Scientist: The target is snaclec 6-like from Saccostrea, possibly one domain of it: MSKVSEILFFFVLVSFVHKQGYTAYVCQDGWSGFGEDCYQFLGEFEFIHAVTICANLGANVLELQSSLEEKWVDLQCRIRDCLSGAWLGISDLSEERKFLSVSQARPPQYLHWGWGELFDKNSGENCVALSKRKRAWVTTSCLSKYNIVCKKPMSFI

The starting minibinder is: MSRRDYERSERRDRRRFHIALILYRLYDKNGDKSASSSVFRAFISLARQISSRSDSDYKKKFRKLPPLFLKRRARNRGGDDDDAFLLFFLLR

Modelled complex:
């Protein structure tokens, strides 16, 4: 199918759905859907790149809201061969030992710290990842490399 | 100004300050690494949004941050170094 035909088909479909009063949640090409959100897995980078790349895509660094979402992301990392796991959009960079959501500046509601992780107080570990090995959250250096996972809400058509 | 309008403005300013502070800390930790141009533009944009509010408590909090010690890149073109000097002055 040519690029022009794909674009025309999309506009025709959107026009048809609008006339019928239908709405639909979708993710754009290259994004995977789970629940009401779209996700993109973008390879291994330091945390500063996760923040800036996701922002440039109109998204946030992954912030987990439930164990079901976490299990799905863990599975995705295994399928995609993430090296050590995935960045989470939570840090104590703004205030030491106070872990806040990057996007909301509030403590997260869902937590899954690895056993003993909060008591293992390594200086300079201000960033958080979902560890593939531990299947739980770990504190780590912001200079470590983990998979970037960007998350944004699905769009209506 | 309604209470709802004030609460929305406060939440927005808190989020912007938080992201800007995170970028500030990450840039300081990463030093002069090549992630600089996009990160720096994002930081400047957030700082300008906060600075445009003359009565914001977050503007005062930004002014208390130590100045960033930024090295000039080998190529001083494209406005990135100008943006760095501008950010430094805006935050002071």
């Amino acid at each position: 199918m040519s690029k022009v035909s794909e674009i025309l088909f999309f506009f025709v479909l959107v026009s048809f759905v609008h006339k019928q009063g239908y709405t639909a949640y979708v993710c754009q090409d290259g994004w995977s859907g789970f629940g009401e959100d779209c996700y993109q897995f973008l390879g291994e980078f330091e945390f500063i790149h996760a923040v800036t790349i996701c922002a440039n895509l109109g998204a946030n660094v992954l912030e987990l809201q439930s164990s079901l979402e976490e299990k799905w992301v863990d599975l995705q990392c295994r399928i995609r061969d993430c090296l050590s796991g995935a960045w989470l959009g939570i840090s104590d960079l703004s205030e030491e030992r106070k872990f806040l959501s990057v996007s909301q500046a509030r403590p997260p509601q869902y937590l899954h710290w690895g056993w003993g992780e909060l008591f293992d107080k390594n200086s300079g570990e201000n960033c958080v990842a979902l560890s593939k090995r531990k299947r739980a959250w770990v504190t780590t250096s912001c200079l470590s490399k983990y998979n970037i996972v960007c998350k944004k809400p699905m769009s209506f058509i | 100004m309604s209470r709802r309008d004030y609460e929305r403005s406060e939440r927005r300013d808190r989020r912007r300050f938080h992201i800007a502070l995170i970028l500030y800390r990450l840039y300081d930790k990463n030093g002069d690494k090549s992630a600089s141009s996009s990160v720096f533009r994002a930081f400047i944009s957030l700082a300008r949004q906060i600075s445009s509010r003359s009565d914001s408590d977050y503007k005062k909090k930004f002014r208390k941050l130590p100045p960033l010690f930024l090295k000039r890149r080998a190529r001083n073109r494209g406005g990135d170094d100008d943006d760095a000097f501008l950010l430094f002055f805006l935050l002071r």

Colleague: Every structure and binding effect here is a computer prediction, not a measurement.

Scientist: Is binding better after R14S in the binder, or not?

Colleague: Not. It's predicted to be worse. R14, on helix 1, sits near the target's R106, so serine removes a possible charge repulsion. Yet the variant finds no reliable placement, leaving no contacts to explain the loss.

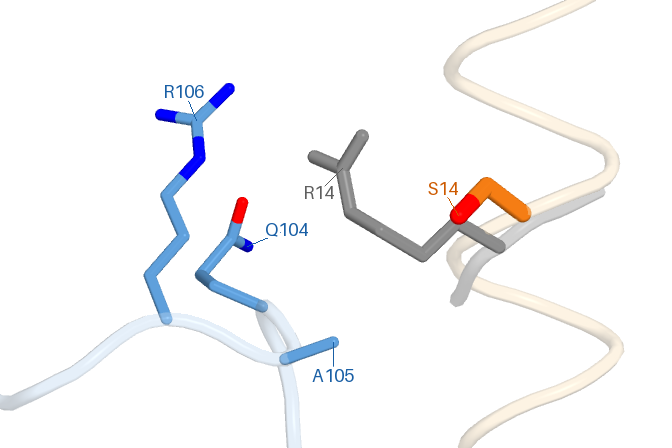
R14S near target Q104, A105 and R106, with the old side chain gray, the new one orange and target residues blue. Dashes in these pictures mark polar contacts in a single prediction; the text goes by what most predictions agree on, which may be fewer bonds.

Scientist: So if I introduce L26I, does binding go down?

Colleague: Yes, predicted binding drops. L26, on helix 1, nestles against the target's F47, I48, L93 and C142, and with isoleucine the docking becomes uncertain. Both are hydrophobic, so branching closer to the backbone may fit this patch poorly.

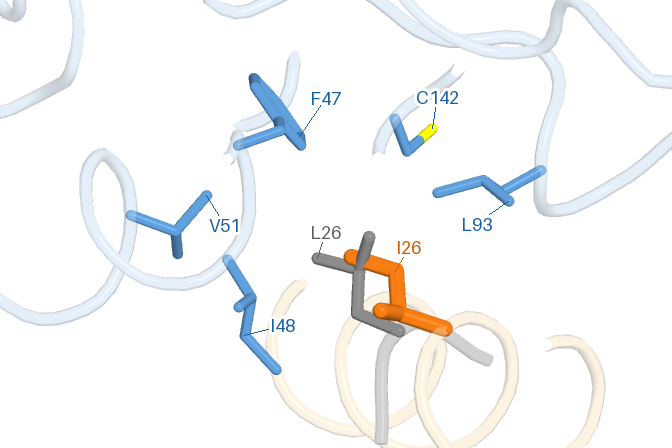
L26I beside target F47, I48, L93 and C142.

Scientist: Is the variant with R15N and L26D an improvement over the parent?

Colleague: No, it's a predicted step backward, with no dependable binding position. In the parent, R15 on helix 1 hydrogen-bonds to target Q104. Asparagine shortens that reach, while aspartate brings charge to L26's hydrophobic patch. Either could hurt.

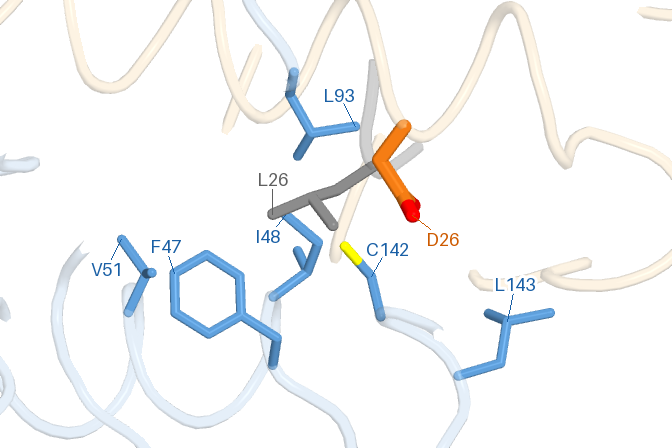
L26D beside target F47, I48, L93 and C142.

Scientist: Does the K29M variant bind less well than the parent?

Colleague: No, it's predicted to bind better, and becomes the parent. Lysine, at the end of helix 1, touches target L93 and hydrogen-bonds to N126. Methionine gives up that bond but lies against both L93 and C142, suggesting that a nonpolar chain suits this spot. Elsewhere, binder F89 gains contact with target A55, and R15 loses its hydrogen bond.

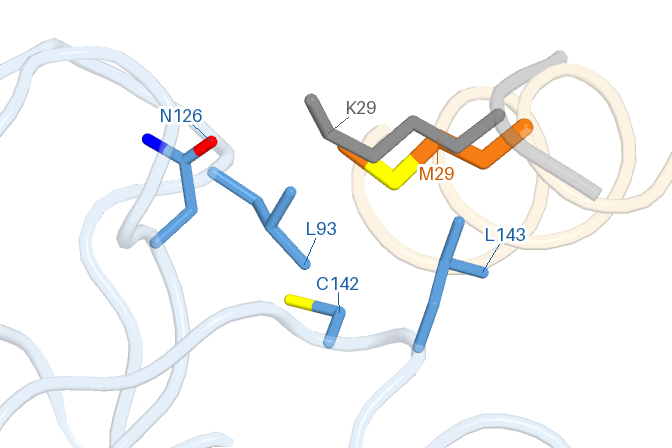
K29M near target L93, N126 and C142.

Scientist: Claim: the F88V variant is a better binder than the parent. Agree or disagree?

Colleague: Disagree; it's predicted to be about equal. Neither side chain at this helix 5 position steadily touches the target, which may explain the tolerance. The parent keeps F88.

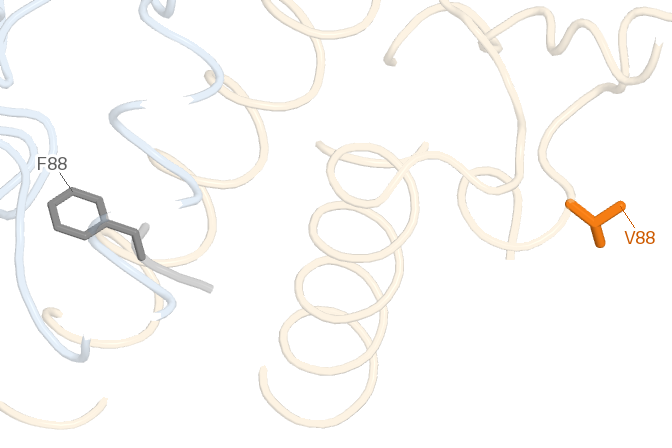
F88V, with the old binder laid onto the new pose and no target residue close enough to draw.

Scientist: What does R92A do to affinity?

Colleague: Nothing meaningful; computed affinity holds steady, so the parent stays. R92, the binder's last residue, only grazes target A55, A59 and N60. Alanine makes no lasting contact, so those touches seem dispensable.

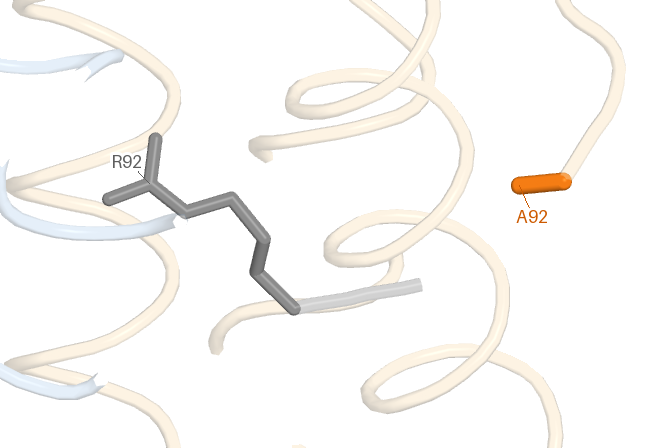
R92A, with the old binder overlaid on the new pose and no target residue nearby.

Scientist: Is binding better after R92I, or not?

Colleague: Not better; the prediction is unchanged. The larger hydrophobic side chain finds no steady partner either, and R92 stays.

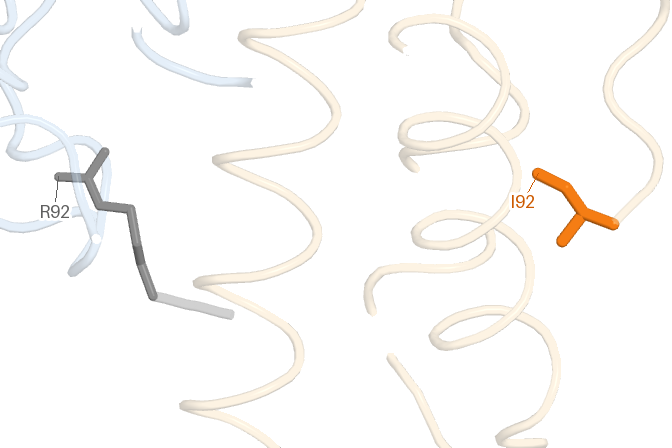
R92I, with the old binder overlaid on the new pose and no target residue in range.

Scientist: So if I introduce H18N, does binding go down?

Colleague: No, predicted binding goes up, and N18 joins M29 in the parent. Histidine, on helix 1, rests against target L100, V102 and A105 and hydrogen-bonds to the S101 backbone. Asparagine keeps that bond and the A105 contact, adding bonds to target S94 and the V102 backbone. Its compact amide probably matches these polar groups better.

The binder also shifts. Its R14 now bonds to the backbone of target Q104, and its R15 to target N60 and the A59 backbone, which may contribute.

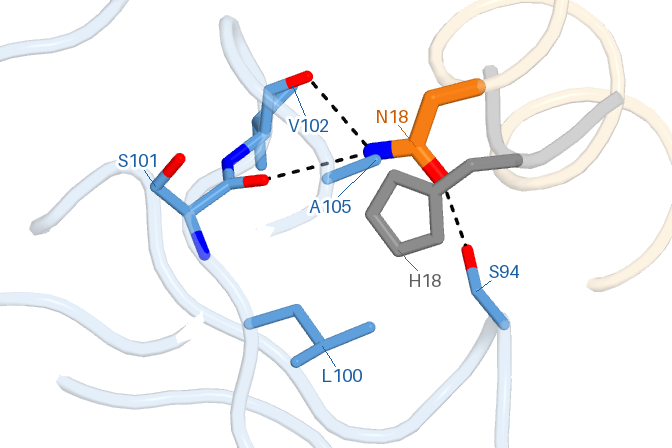
H18N among target S94, S101, V102 and A105.

Scientist: Is the variant with L21M and V39Q an improvement over the parent?

Colleague: No, it's predicted to be a large step backward. On helix 1, L21 leans on target S94, which methionine hardly reaches. On helix 2, V39 touches target I48 and T52; glutamine keeps T52 and hydrogen-bonds to H49 but loses I48. Lost packing may outweigh the new bond, though I can't separate the substitutions.

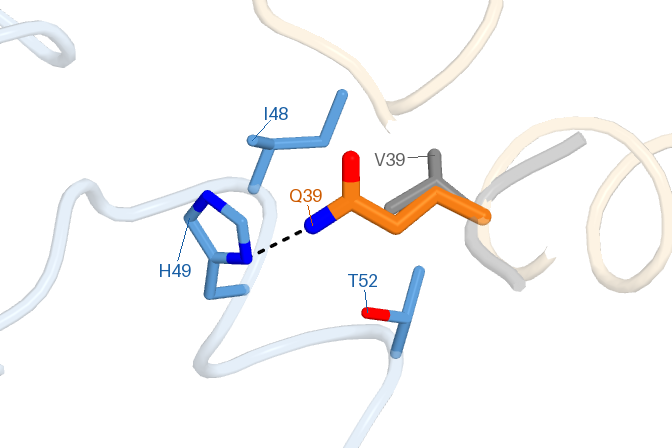
V39Q beside target I48, H49 and T52.

Scientist: Does the variant with I19E and S34D bind less well than the parent?

Colleague: Yes, far less well in the prediction, with no trustworthy placement. In the parent, I19 on helix 1 brushes target V51 and V102, and loop residue S34 hydrogen-bonds to target E46 and, through its backbone, H49. Glutamate might be unwelcome beside those valines, or aspartate might repel E46.

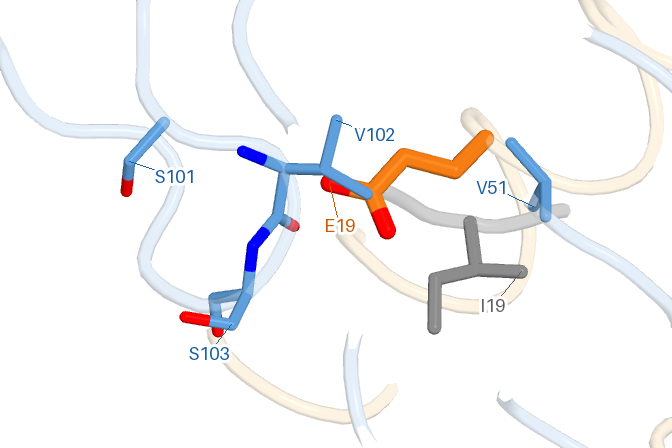
I19E near target V51 and V102, with the variant laid onto the earlier design's pose.

Scientist: Claim: the variant with A35V and A42L is a better binder than the parent. Agree or disagree?

Colleague: Agree, it's predicted to bind better, and both substitutions carry forward. On helix 2, A42 touches target T52, while leucine reaches A55 too, although binder L23 loses its T52 contact. Loop position 35 has no steady contact either way. Leucine's extra reach is a plausible cause, but neither substitution appears alone.

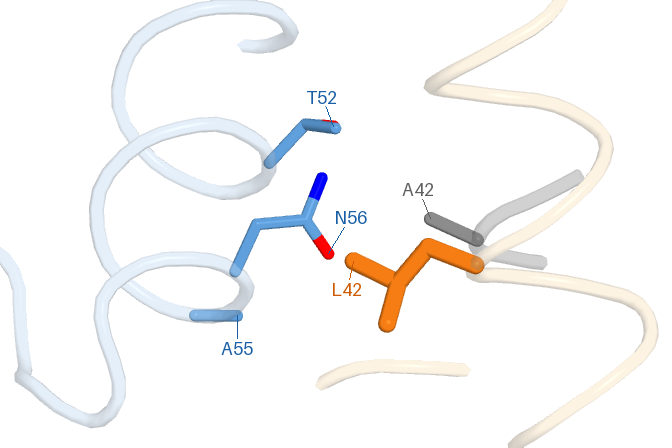
A42L beside target T52, A55 and N56.

Scientist: What does R15E do to affinity?

Colleague: It lowers predicted affinity sharply. Arginine bonds to target N60 and the A59 backbone and lies against S103; glutamate only skims target S103 and Q104. Binder R14 and N18 also lose bonds to the target backbone. The shorter, acidic side chain probably cannot replace arginine as a hydrogen-bond donor.

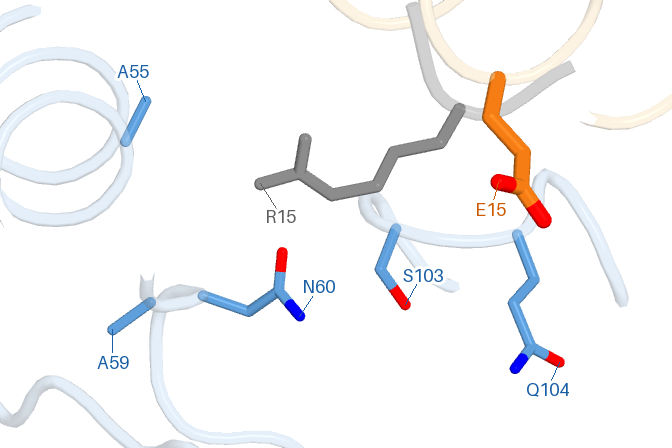
R15E near target A59, N60, S103 and Q104.

Scientist: Is binding better after R15E with K60R, or not?

Colleague: Not. It's predicted to be far worse. E15 rests against target Q104 but lacks arginine's hydrogen bonds. Binder position 60, on helix 3, has no steady target contact with either side chain and offers no apparent rescue.

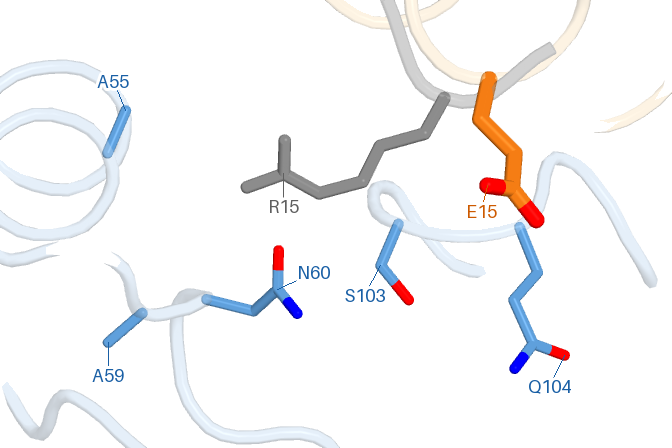
R15E with target A59, N60, S103 and Q104.

Scientist: So if I introduce R15E and I19R, does binding go down?

Colleague: Yes, predicted binding drops. The binder shifts, and E15 forms a salt bridge with target R106 in place of arginine's bonds. R19 reaches target S103, Q104 and A105, bonding to the S103 backbone, whereas isoleucine hardly touches anything. Binder R14 loses its hold on Q104's backbone and A105. The new contacts may explain why this loss is milder than with R15E alone.

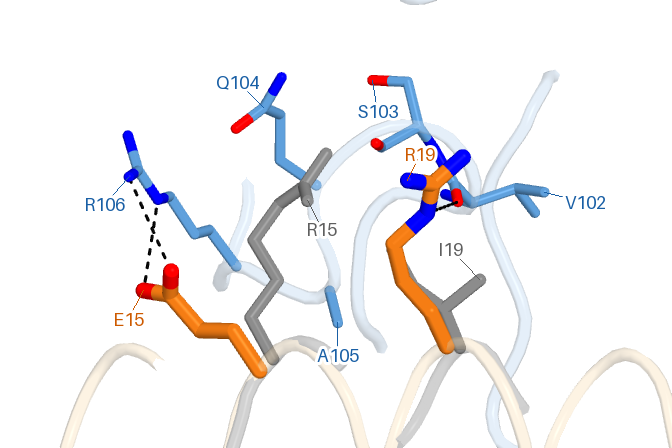
R15E and I19R near target S103, Q104, A105 and R106, with the old binder laid onto the new pose.

Scientist: Is the variant with I19R and N30T an improvement over the parent?

Colleague: No, it's a big predicted step backward. R19 bonds to the target backbone at V102 and S103, and loop residue T30 touches target I48, where N30 has no steady partner. But the binder shifts, R14 again loses contacts, and R15 approaches the target's positive R106. That rearrangement may cost more than the new contacts provide.

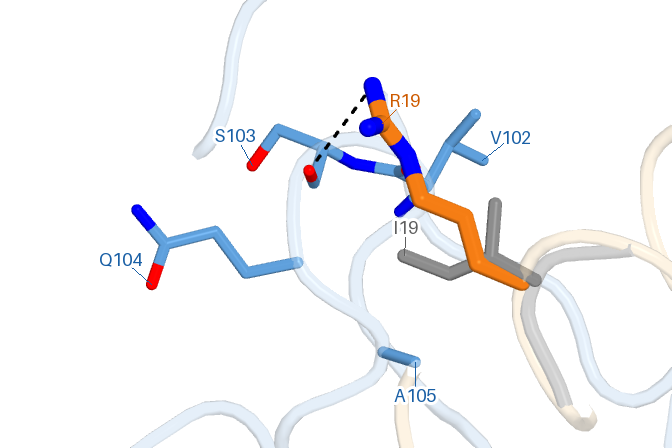
I19R near target V102 and S103, with the old binder laid onto the new pose.

Scientist: Does the variant with R15E and F89L bind less well than the parent?

Colleague: Yes, it's predicted to bind far less well. E15 touches target S103 and Q104 without arginine's bonds, and binder R14 loses its backbone bond. Position 89, on helix 5, has no steady contact in this parent or the variant. The result resembles R15E alone.

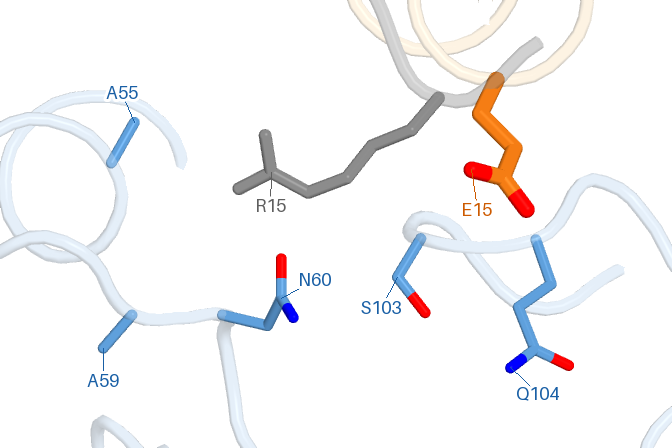
R15E beside target A59, N60, S103 and Q104.

Scientist: Which design comes out best overall?

Colleague: The one carrying H18N, K29M, A35V and A42L. It's predicted to bind far better than the start, with a confidently modelled interface: MSRRDYERSERRDRRRFNIALILYRLYDMNGDKSVSSSVFRLFISLARQISSRSDSDYKKKFRKLPPLFLKRRARNRGGDDDDAFLLFFLLR

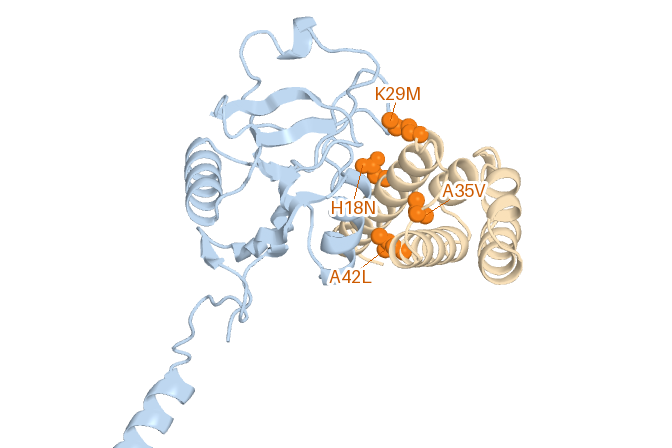
The final complex, with the target pale blue, the binder pale orange and side chains that differ from the start as orange spheres.

Scientist: What does this target want from a binder?

Colleague: The predictions favor hydrogen bonding from helix 1: asparagine at 18 for target S94 and the S101 and V102 backbone, arginine at 15 for target A59 and N60, and arginine at 14 for target Q104, despite nearby R106.

They also favor nonpolar packing. Binder L21, I22, L23 and L26, along with R25, cover target I48, L93, S94, V102 and C142, while V39 and L42 on helix 2 meet target I48, T52 and A55. Methionine is preferred to lysine at 29, though it isn't among the final design's main contacts. Binder positions 88 and 92 tolerate the substitutions tried.

The predictions argue against serine at 14, glutamate at 15 and even isoleucine at 26. Charge at 19, aspartate at 26 or 34, and glutamine at 39 look unfavorable too, but appear only in paired substitutions. A new hydrogen bond seems a poor trade when it displaces established contacts.